The starting design is a 122-residue nanobody that sits against its target, a DUF4268 domain-containing protein from Lachnospiraceae, using all three CDR loops and part of its framework. Nothing here rests on a binding experiment: every structure and every outcome is a prediction.

Target sequence: MTLSIGSSACYISLSQIRKYGHVIVEWYISDDKDLYHKFFDNKDAIETEMGVQLEWNELPEKKASRILVCKDVDFDNKEKWSEQFDWMMDMAMKMKKAFKKYL

Starting nanobody: QVQLQESGGGLVQAGDSLRLSCTTSGSSIRYYLMGWFRQAPGEEREFGASIFPAGITYYADSVKGRFTISRDNAKNTVYLQMNSLKAEDTAVYYCAAYDLALGGDDDDNIYWGQGTQVTVSS

Backbone model:
Amino acid sequence: MTLSIGSSACYISLSQIRKYGHVIVEWYISDDKDLYHKFFDNKDAIETEMGVQLEWNELPEKKASRILVCKDVDFDNKEKWSEQFDWMMDMAMKMKKAFKKYL
Amino acid sequence: QVQLQESGGGLVQAGDSLRLSCTTSGSSIRYYLMGWFRQAPGEEREFGASIFPAGITYYADSVKGRFTISRDNAKNTVYLQMNSLKAEDTAVYYCAAYDLALGGDDDDNIYWGQGTQVTVSS
């Protein structure tokens, strides 16, 4: 699932890796390593504002760069599905707020 | 694509330690979410641990505090250090690689090794 942030160069991606029991909220940069490094130079401020540690993947041999947060989840527990969705939306909104400051 | 080979399994006694290795070929692991899974007889394959390229790790509750996943990107190798082994840790252990450069919800983007047997006796 993709959430627009008002830019054609970046978007937020929400995804699941079911076998690992992971959900991922990701800031995607389609093709701009200078922008990636601008975000990375502000890594501590971004992570402090979001209250989480992020996985910072420049991907120097690819066009895209991906910056993500992950949560372990039990996909088979239907009672937890609303909580998982709420966490993903909360994290996506925090990510949007924190990263847009540096666009 | 990437090919995975596990090693280091064997027969040990409860309370022992064992270190598994997973060596990759065909591609670098630096853009992969690496993982260790296990499958006990008659059960489904279950998640044990994972490690992101920058080193952030996740563990199943059943192994947290006893197992440590690590990676050496220069050697294309992922390790699972298993301490304080219990009989219930007996399983075939599988190395896994998920391609983070592709992203998305597709479980078909997971590459699997052939597995290595770990047997823990009392």
């Amino acid at each position: 699932m993709t959430l627009s942030i008002g830019s054609s160069a970046c978007y937020i991606s929400l995804s699941q890796i079911r076998k690992y029991g992971h959900v991922i909220v990701e800031w995607y940069i389609s093709d701009d390593k200078d922008l990636y490094h601008k975000f990375f130079d502000n890594k501590d401020a971004i992570e402090t504002e979001m209250g989480v540690q992020l996985e910072w993947n420049e991907l120097p041999e690819k066009k895209a760069s991906r910056i993500l947060v992950c949560k372990d989840v039990d996909f088979d527990n239907k009672e937890k599905w609303s909580e998982q969705f709420d966490w993903m939306m909360d994290m996506a909104m925090k990510m949007k707020k924190a990263f847009k400051k540096y666009l | 694509q990437v090919q995975l080979q596990e090693s280091g399994g064997g027969l040990v006694q409860a309370g022992d330690s064992l270190r598994l290795s997973c060596t990759t070929s065909g591609s670098s692991i630096r853009y992969y979410l690496m993982g260790w899974f296990r499958q006990a007889p008659g059960e489904e394959r279950e998640f044990g641990a994972s490690i992101f390229p920058a080193g952030i790790t996740y563990y199943a509750d059943s192994v947290k505090g006893r197992f440590t996943i690590s990676r050496d990107n220069a050697k294309n190798t992922v390790y699972l250090q298993m301490n304080s082994l219990k009989a219930e840790d007996t399983a075939v252990y599988y190395c896994a690689a998920y391609d983070l450069a592709l992203g998305g919800d597709d479980d078909d983007n997971i590459y699997w090794g052939q597995g290595t047997q770990v047997t823990v006796s009392s």

Residues are numbered sequentially along each chain, without an antibody numbering scheme. The nanobody's L33, F37, F47, S50, Y98 and I110 gather around target Y20, which lies in a helix beside K19. CDR2 covers the target strands carrying H22, E55, L68 and C70. CDR1 reaches the target loop from L59 to K62, and the CDR3 backbone hydrogen-bonds to target R66. Each mutant is made from the current lead, initially this design, and compared with it. All edits are in the nanobody.

## Mutant 1: L102I

Problem: What does L102->I do in CDR3?

Solution: It is predicted to be tolerated, with no real gain, so the starting design stays the lead. The backbone of L102 hydrogen-bonds to target R66, whereas isoleucine only grazes that residue. This particular bond appears dispensable.

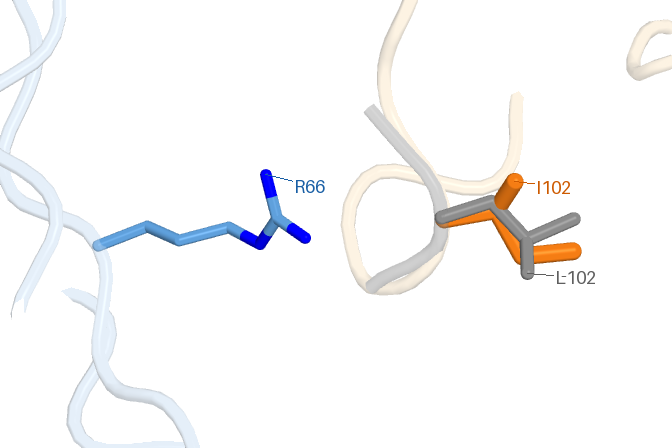
L102->I beside target R66, with the old side chain in gray, the new one in orange and the target in blue. In every panel, a dashed line is a polar contact in that particular model; the text follows the consensus of the predictions, so the two can differ.

## Mutant 2: Y98H/D105H/I110N

Problem: How does the CDR3 combination Y98->H/D105->H/I110->N fare?

Solution: It is predicted to improve binding and becomes the current lead. H98 packs against target I17 and Y20, as the tyrosine did. H105 keeps the contact with target S15 and trades a hydrogen bond to the Q16 backbone for packing on I17. Where I110 rested on target K19 and Y20, the polar N110 hydrogen-bonds to Y20. Nanobody Y31 also reaches target N57, while L33 loses its backbone bond to Y20. The edits come together, so none can be credited alone.

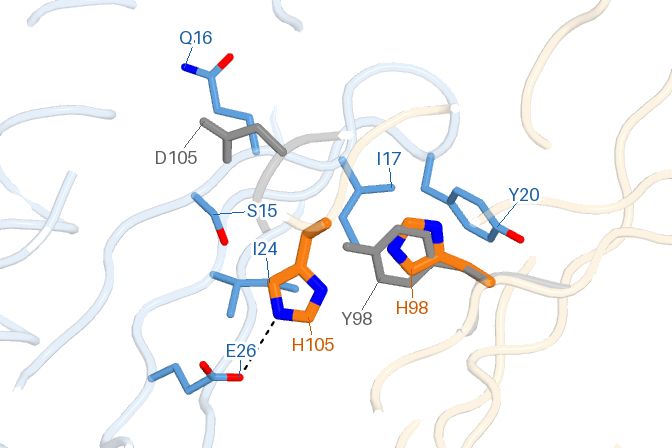
D105->H and Y98->H near target S15, Q16, I17 and Y20, with the old binder laid onto the new pose.

## Mutant 3: G35D/S50F/Y58W

Problem: What follows from G35->D in CDR1 with S50->F/Y58->W in CDR2?

Solution: The set is predicted to be severely damaging and is dropped. In the lead, G35 lies at the edge of target Y20, S50 packs on Y20 and hydrogen-bonds to H22, and Y58 covers H22, C70 and D72. The mutant has no reliable placement. Added charge and bulk may overcrowd this patch, but the responsible edit is unknown.

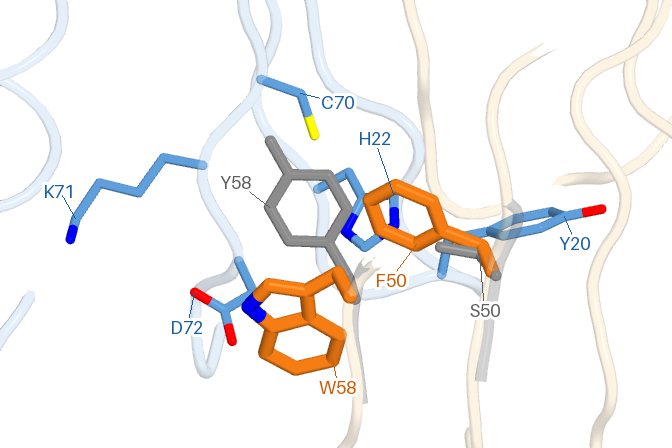
Y58->W and S50->F near target Y20, H22, C70 and D72, with the mutant laid onto the earlier design's pose.

## Mutant 4: M34V/P53H/A96F

Problem: What about an edit in each CDR, M34->V/P53->H/A96->F?

Solution: This mutant is far less likely to bind, by the model, and the lead stands. M34 and A96 only skim target Y20, while P53 rests on target E55. No dependable complex emerges after the edits, leaving no new contacts to explain the loss.

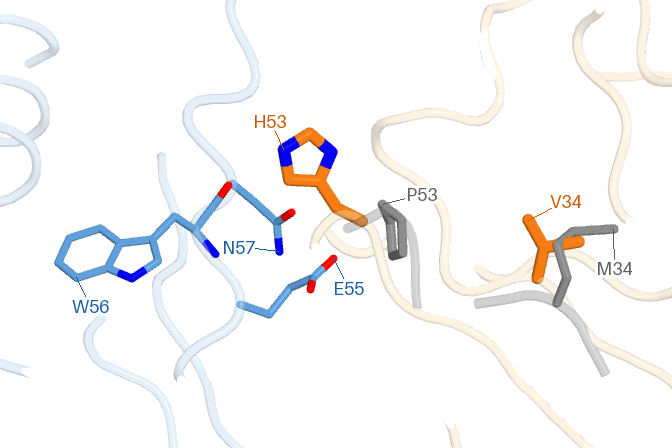
P53->H and M34->V, shown with target E55, W56 and N57.

## Mutant 5: Y58R

Problem: What happens with Y58->R in CDR2?

Solution: The edit is predicted to impair binding sharply and is not kept. Y58 packs on target H22, C70 and D72 and hydrogen-bonds to the C70 backbone. Arginine keeps H22 and forms a salt bridge with D72 but leaves C70, and nanobody N110 loses its bond to target Y20. A flexible charged chain seems a poor substitute for a flat ring over these strands.

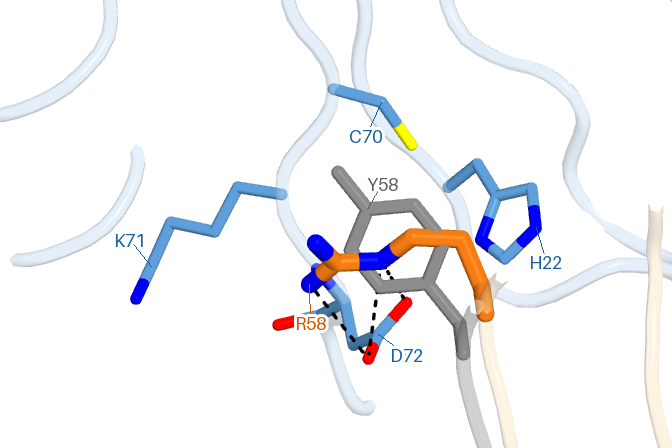
Y58->R with target H22, C70, K71 and D72.

## Mutant 6: S50D/P53V/N110G

Problem: How does S50->D/P53->V in CDR2, with N110->G in CDR3, compare?

Solution: It is predicted to be very damaging, so the lead is unchanged. D50 preserves the serine's contacts with target Y20 and H22. V53 replaces proline's packing on target E55 with a backbone hydrogen bond and touches N57, while G110 gives up the bond to Y20. Nanobody Y31 and A101 lose target N57 and L59, respectively. The blame cannot be divided among the edits.

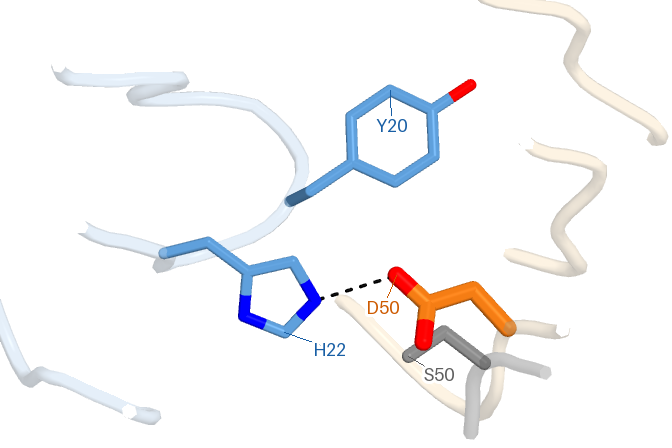
S50->D beside target Y20 and H22.

## Mutant 7: L33G

Problem: What is the effect of L33->G in CDR1?

Solution: By the model, the nanobody becomes much less likely to bind, and leucine stays. L33 packs against target Y20, and with glycine the complex cannot be placed with confidence. Removing the side chain probably opens a hole beside the tyrosine ring and may also loosen the backbone.

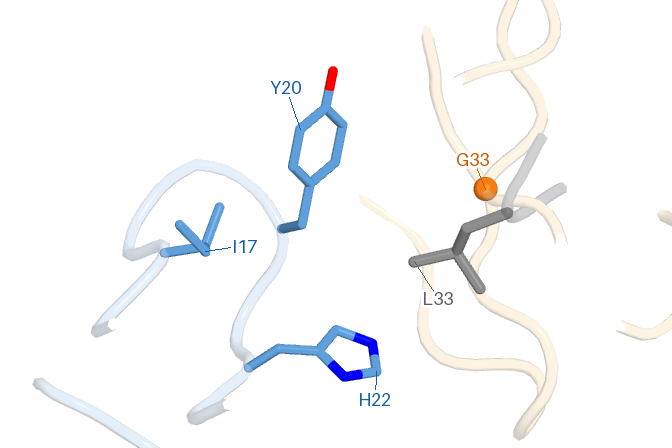
L33->G near target I17, Y20 and H22.

## Mutant 8: Y31T

Problem: What does Y31->T do in CDR1?

Solution: It is predicted to impair binding and is set aside. Y31 spans target N57, L59 and P60, but threonine keeps only L59. Nanobody G104 gains a backbone bond to target S15 as N110 loses its bond to Y20. The short side chain likely covers too little of the target loop.

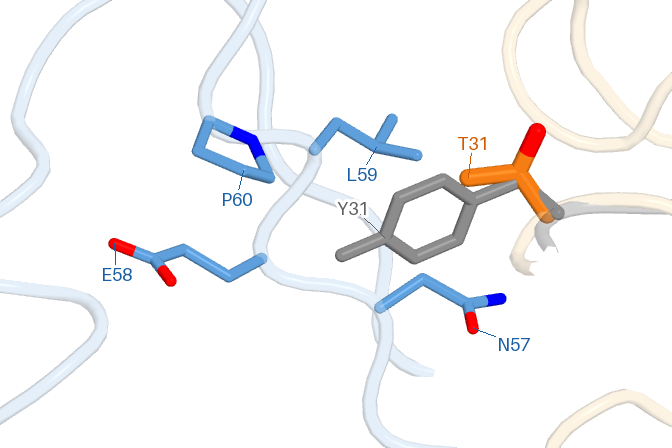
Y31->T with target N57, L59 and P60.

## Mutant 9: F52L

Problem: How does the nanobody respond to F52->L in CDR2?

Solution: The edit is predicted to be advantageous, and this mutant takes over as the current lead. F52 packs on target H22, E55, L68 and C70, whereas leucine just brushes E55 and C70. Nearby, nanobody Y58 gains target K71. The smaller side chain may let its neighbours settle, though the contacts alone do not explain the gain.

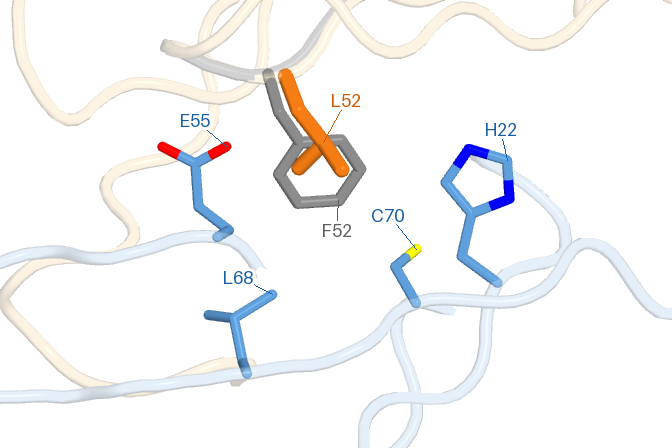
F52->L among target H22, E55, L68 and C70.

## Mutant 10: L100A

Problem: What comes of L100->A in CDR3?

Solution: It is predicted to be highly damaging and is not adopted. L100 makes only light contact with target I17, I24, N57 and R66. Alanine forms a backbone hydrogen bond to R66, and nanobody R30 gains a salt bridge with target E61, but Y31, I56 and Y58 lose target N57, Q53 and K71, respectively. Leucine may fill space that keeps the loops in position.

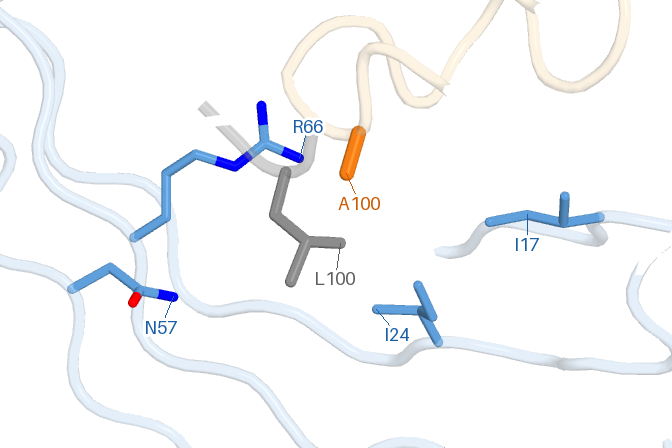
L100->A among target I17, I24, N57 and R66.

## Mutant 11: N110D

Problem: What does the charge introduced by N110->D do in CDR3?

Solution: It is predicted to be tolerated, and the lead keeps asparagine. N110 packs on and hydrogen-bonds to target Y20, while aspartate sits only loosely by K19 and Y20. Nanobody W112 also loses target K19. The bond to Y20 seems optional, and the acid forms no salt bridge with the nearby lysine.

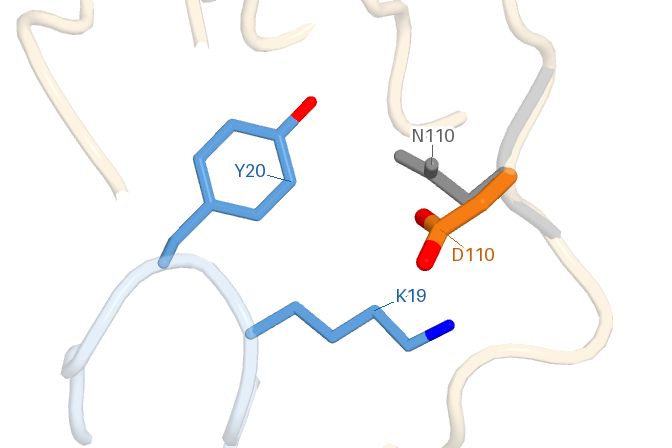
N110->D beside target K19 and Y20.

## Mutant 12: M34I/P53Y/H98Y

Problem: How does M34->I/P53->Y/H98->Y, spread over the three CDRs, fare?

Solution: It is predicted to impair binding greatly and is discarded. I34 remains marginal to target Y20, and Y98 packs on I17 and Y20 as histidine does. Y53 swaps proline's packing on target E55 for a backbone bond and extends to N57 and L68. Nanobody Y31, I56 and Y58 lose target N57, Q53 and K71, respectively. The contacts change most at position 53, but this mutant cannot isolate it.

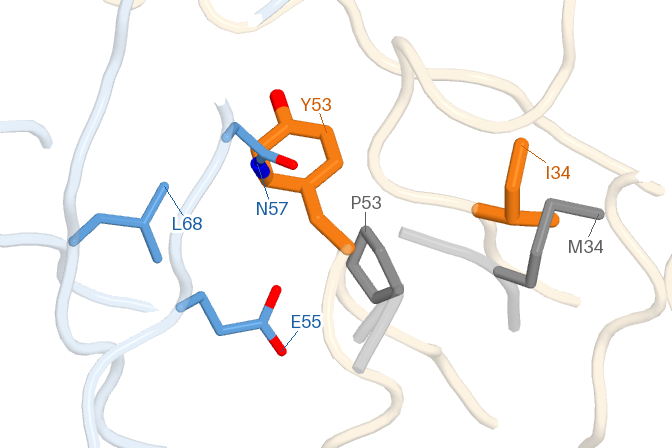
P53->Y and M34->I, shown with target E55, N57 and L68.

## Mutant 13: P53Y

Problem: What does P53->Y do by itself?

Solution: It too is predicted to be severely damaging, so proline stays. Tyrosine keeps the packing on target E55, adds a backbone bond to it and reaches N57 and L68. Nanobody Y31, however, moves from target N57 and P60 toward E61 and K62, and I56 leaves Q53. This edit is enough for a loss like the previous one. Proline may hold CDR2 in shape, which would also fit the mutants containing histidine or valine here.

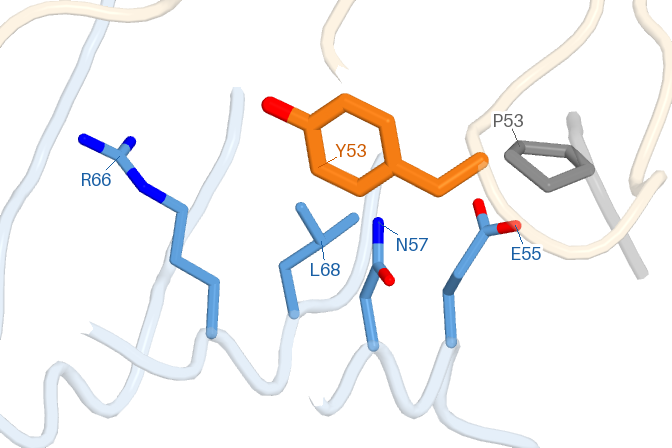
P53->Y with target E55, N57, R66 and L68.

## Mutant 14: Y31T with L52

Problem: How does Y31->T behave now that the lead carries L52?

Solution: The mutant is again less likely to bind, by the model, and is not carried forward. Tyrosine's packing on target N57, L59 and P60 shrinks to glancing contact with N57 and L59. A new backbone bond from nanobody A97 to target Y20 does not compensate, which supports a role for the ring's broad surface.

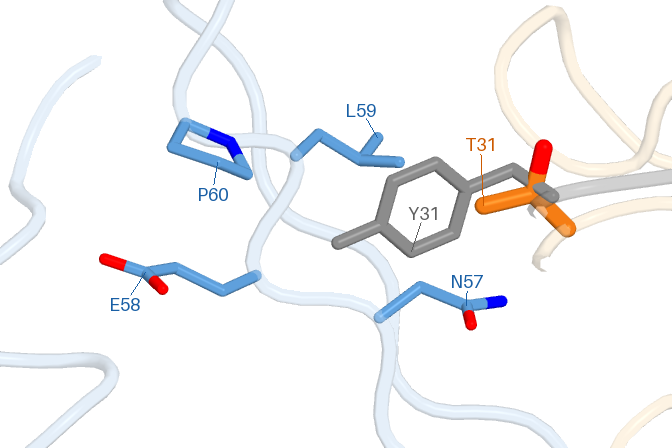
Y31->T near target N57, E58, L59 and P60.

## Mutant 15: Y58F

Problem: What happens when Y58->F removes a hydroxyl from CDR2?

Solution: The edit is predicted to improve binding, giving a new current lead. Phenylalanine retains the packing on target H22, C70, K71 and D72 without the hydrogen bond to the C70 backbone, and nanobody D107 gains contact with target K19. Taken with the arginine result, this suggests that the ring is what counts. The hydroxyl may cost more to pull out of water than its bond repays.

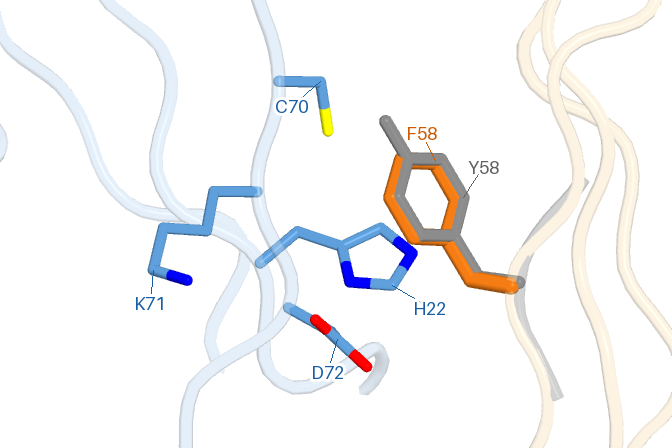
Y58->F against target H22, C70, K71 and D72.

## Mutant 16: I56T

Problem: What is the effect of I56->T in CDR2?

Solution: It is predicted to be damaging, and isoleucine is retained. I56 packs on target Q53, whereas threonine turns to E55, packing on it and hydrogen-bonding through both backbone and side chain. Nanobody P53, A101 and D107 lose target E55, L59 and K19, respectively. The polar bonds apparently do not make up for the displaced packing.

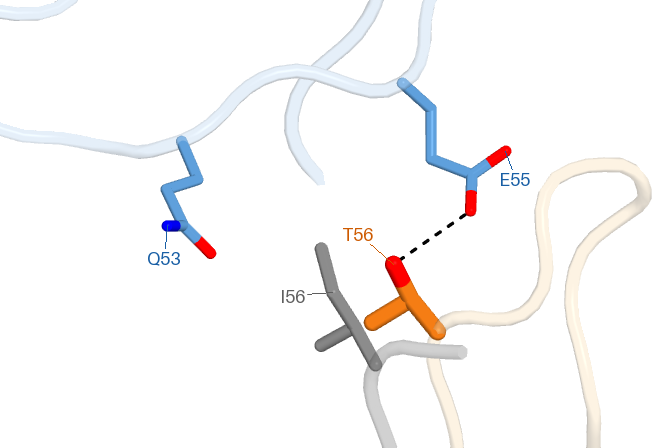
I56->T beside target Q53 and E55.

## Mutant 17: G35A

Problem: What does G35->A do in CDR1?

Solution: It is predicted to be neutral for binding, so the lead holds. Glycine hardly reaches target Y20, and alanine packs against it, but nanobody S50 and N110 lose their contacts with that residue. The methyl group seems to redistribute packing around the ring without adding to it.

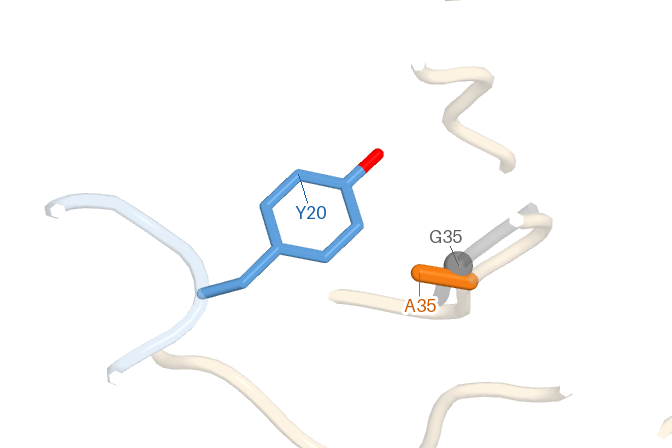
G35->A next to target Y20.

## Mutant 18: H105S

Problem: How does H105->S in CDR3 compare?

Solution: The mutant is about as likely to bind, by the model, and histidine stays. Packing on target S15 gives way to a hydrogen bond with the Q16 backbone. Nanobody A97 gains a backbone bond to target Y20, while N110 loses Y20 and D107 loses K19. Either kind of contact appears to serve at position 105.

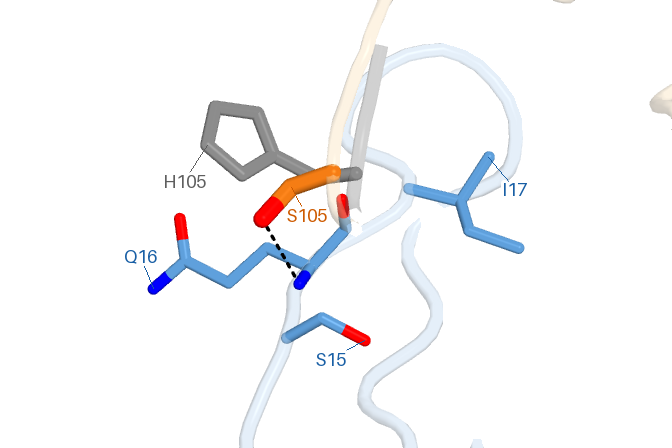
H105->S near target S15, Q16 and I17.

## Mutant 19: G35L

Problem: What about a larger side chain at position 35, G35->L?

Solution: It is predicted to be tolerated without benefit and is not kept. Leucine packs on target Y20, which glycine only skirts. Nanobody L33 and F47 lose Y20 and pick up H22 and D72, respectively, and nanobody E44 comes near the like-charged target D76. As with alanine, one contact with Y20 seems to come at the expense of others.

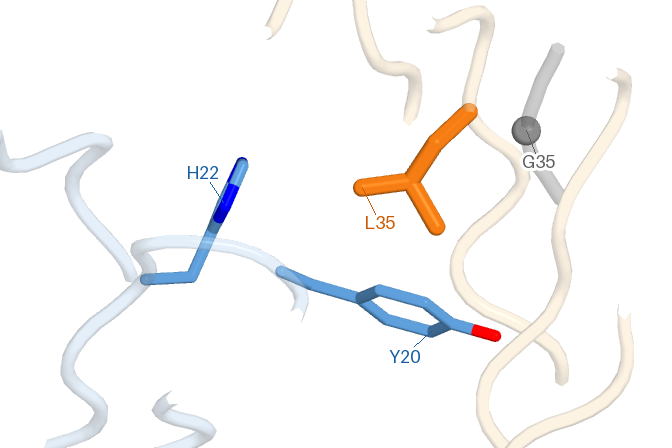
G35->L near target Y20 and H22.

## The overall best

The best design is mutant 15, carrying F52->L/Y58->F/Y98->H/D105->H/I110->N. It is predicted to be far more likely to bind than the start, and its interface is modelled with confidence.

Final nanobody: QVQLQESGGGLVQAGDSLRLSCTTSGSSIRYYLMGWFRQAPGEEREFGASILPAGITFYADSVKGRFTISRDNAKNTVYLQMNSLKAEDTAVYYCAAHDLALGGHDDDNNYWGQGTQVTVSS

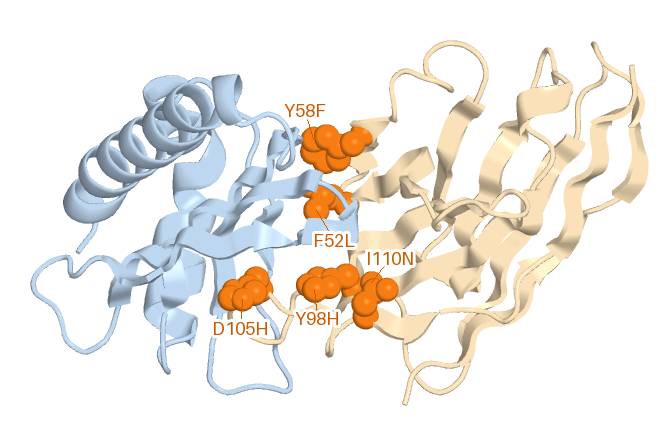
The whole final complex, with the target in pale blue, the nanobody in pale orange and side chains that differ from the start as orange spheres.

## What this target wants

The predictions favor close packing around target K19, Y20 and H22, supplied by nanobody L33, F37, F47, S50, H98, N110 and W112. Position 33 needs a side chain such as leucine, while extra nonpolar bulk at 35 adds nothing. Small polar S50 hydrogen-bonds to target H22, though it is never edited alone.

Over target H22 and C70 to D72, the predictions favor a plain aromatic ring at nanobody position 58, with leucine in preference to phenylalanine at 52. They also favor proline at 53 against target E55, isoleucine at 56 against Q53, and tyrosine at 31 across N57, L59 and P60. In CDR3, L100 matters despite its light contacts, whereas 102, 105 and 110 accept some variation.

The edits to avoid are those that trim nanobody Y31, L33 or L100, replace P53, or trade packing at 56 or 58 for a hydrogen bond or salt bridge. In these models, a new polar bond does not by itself make a better binder.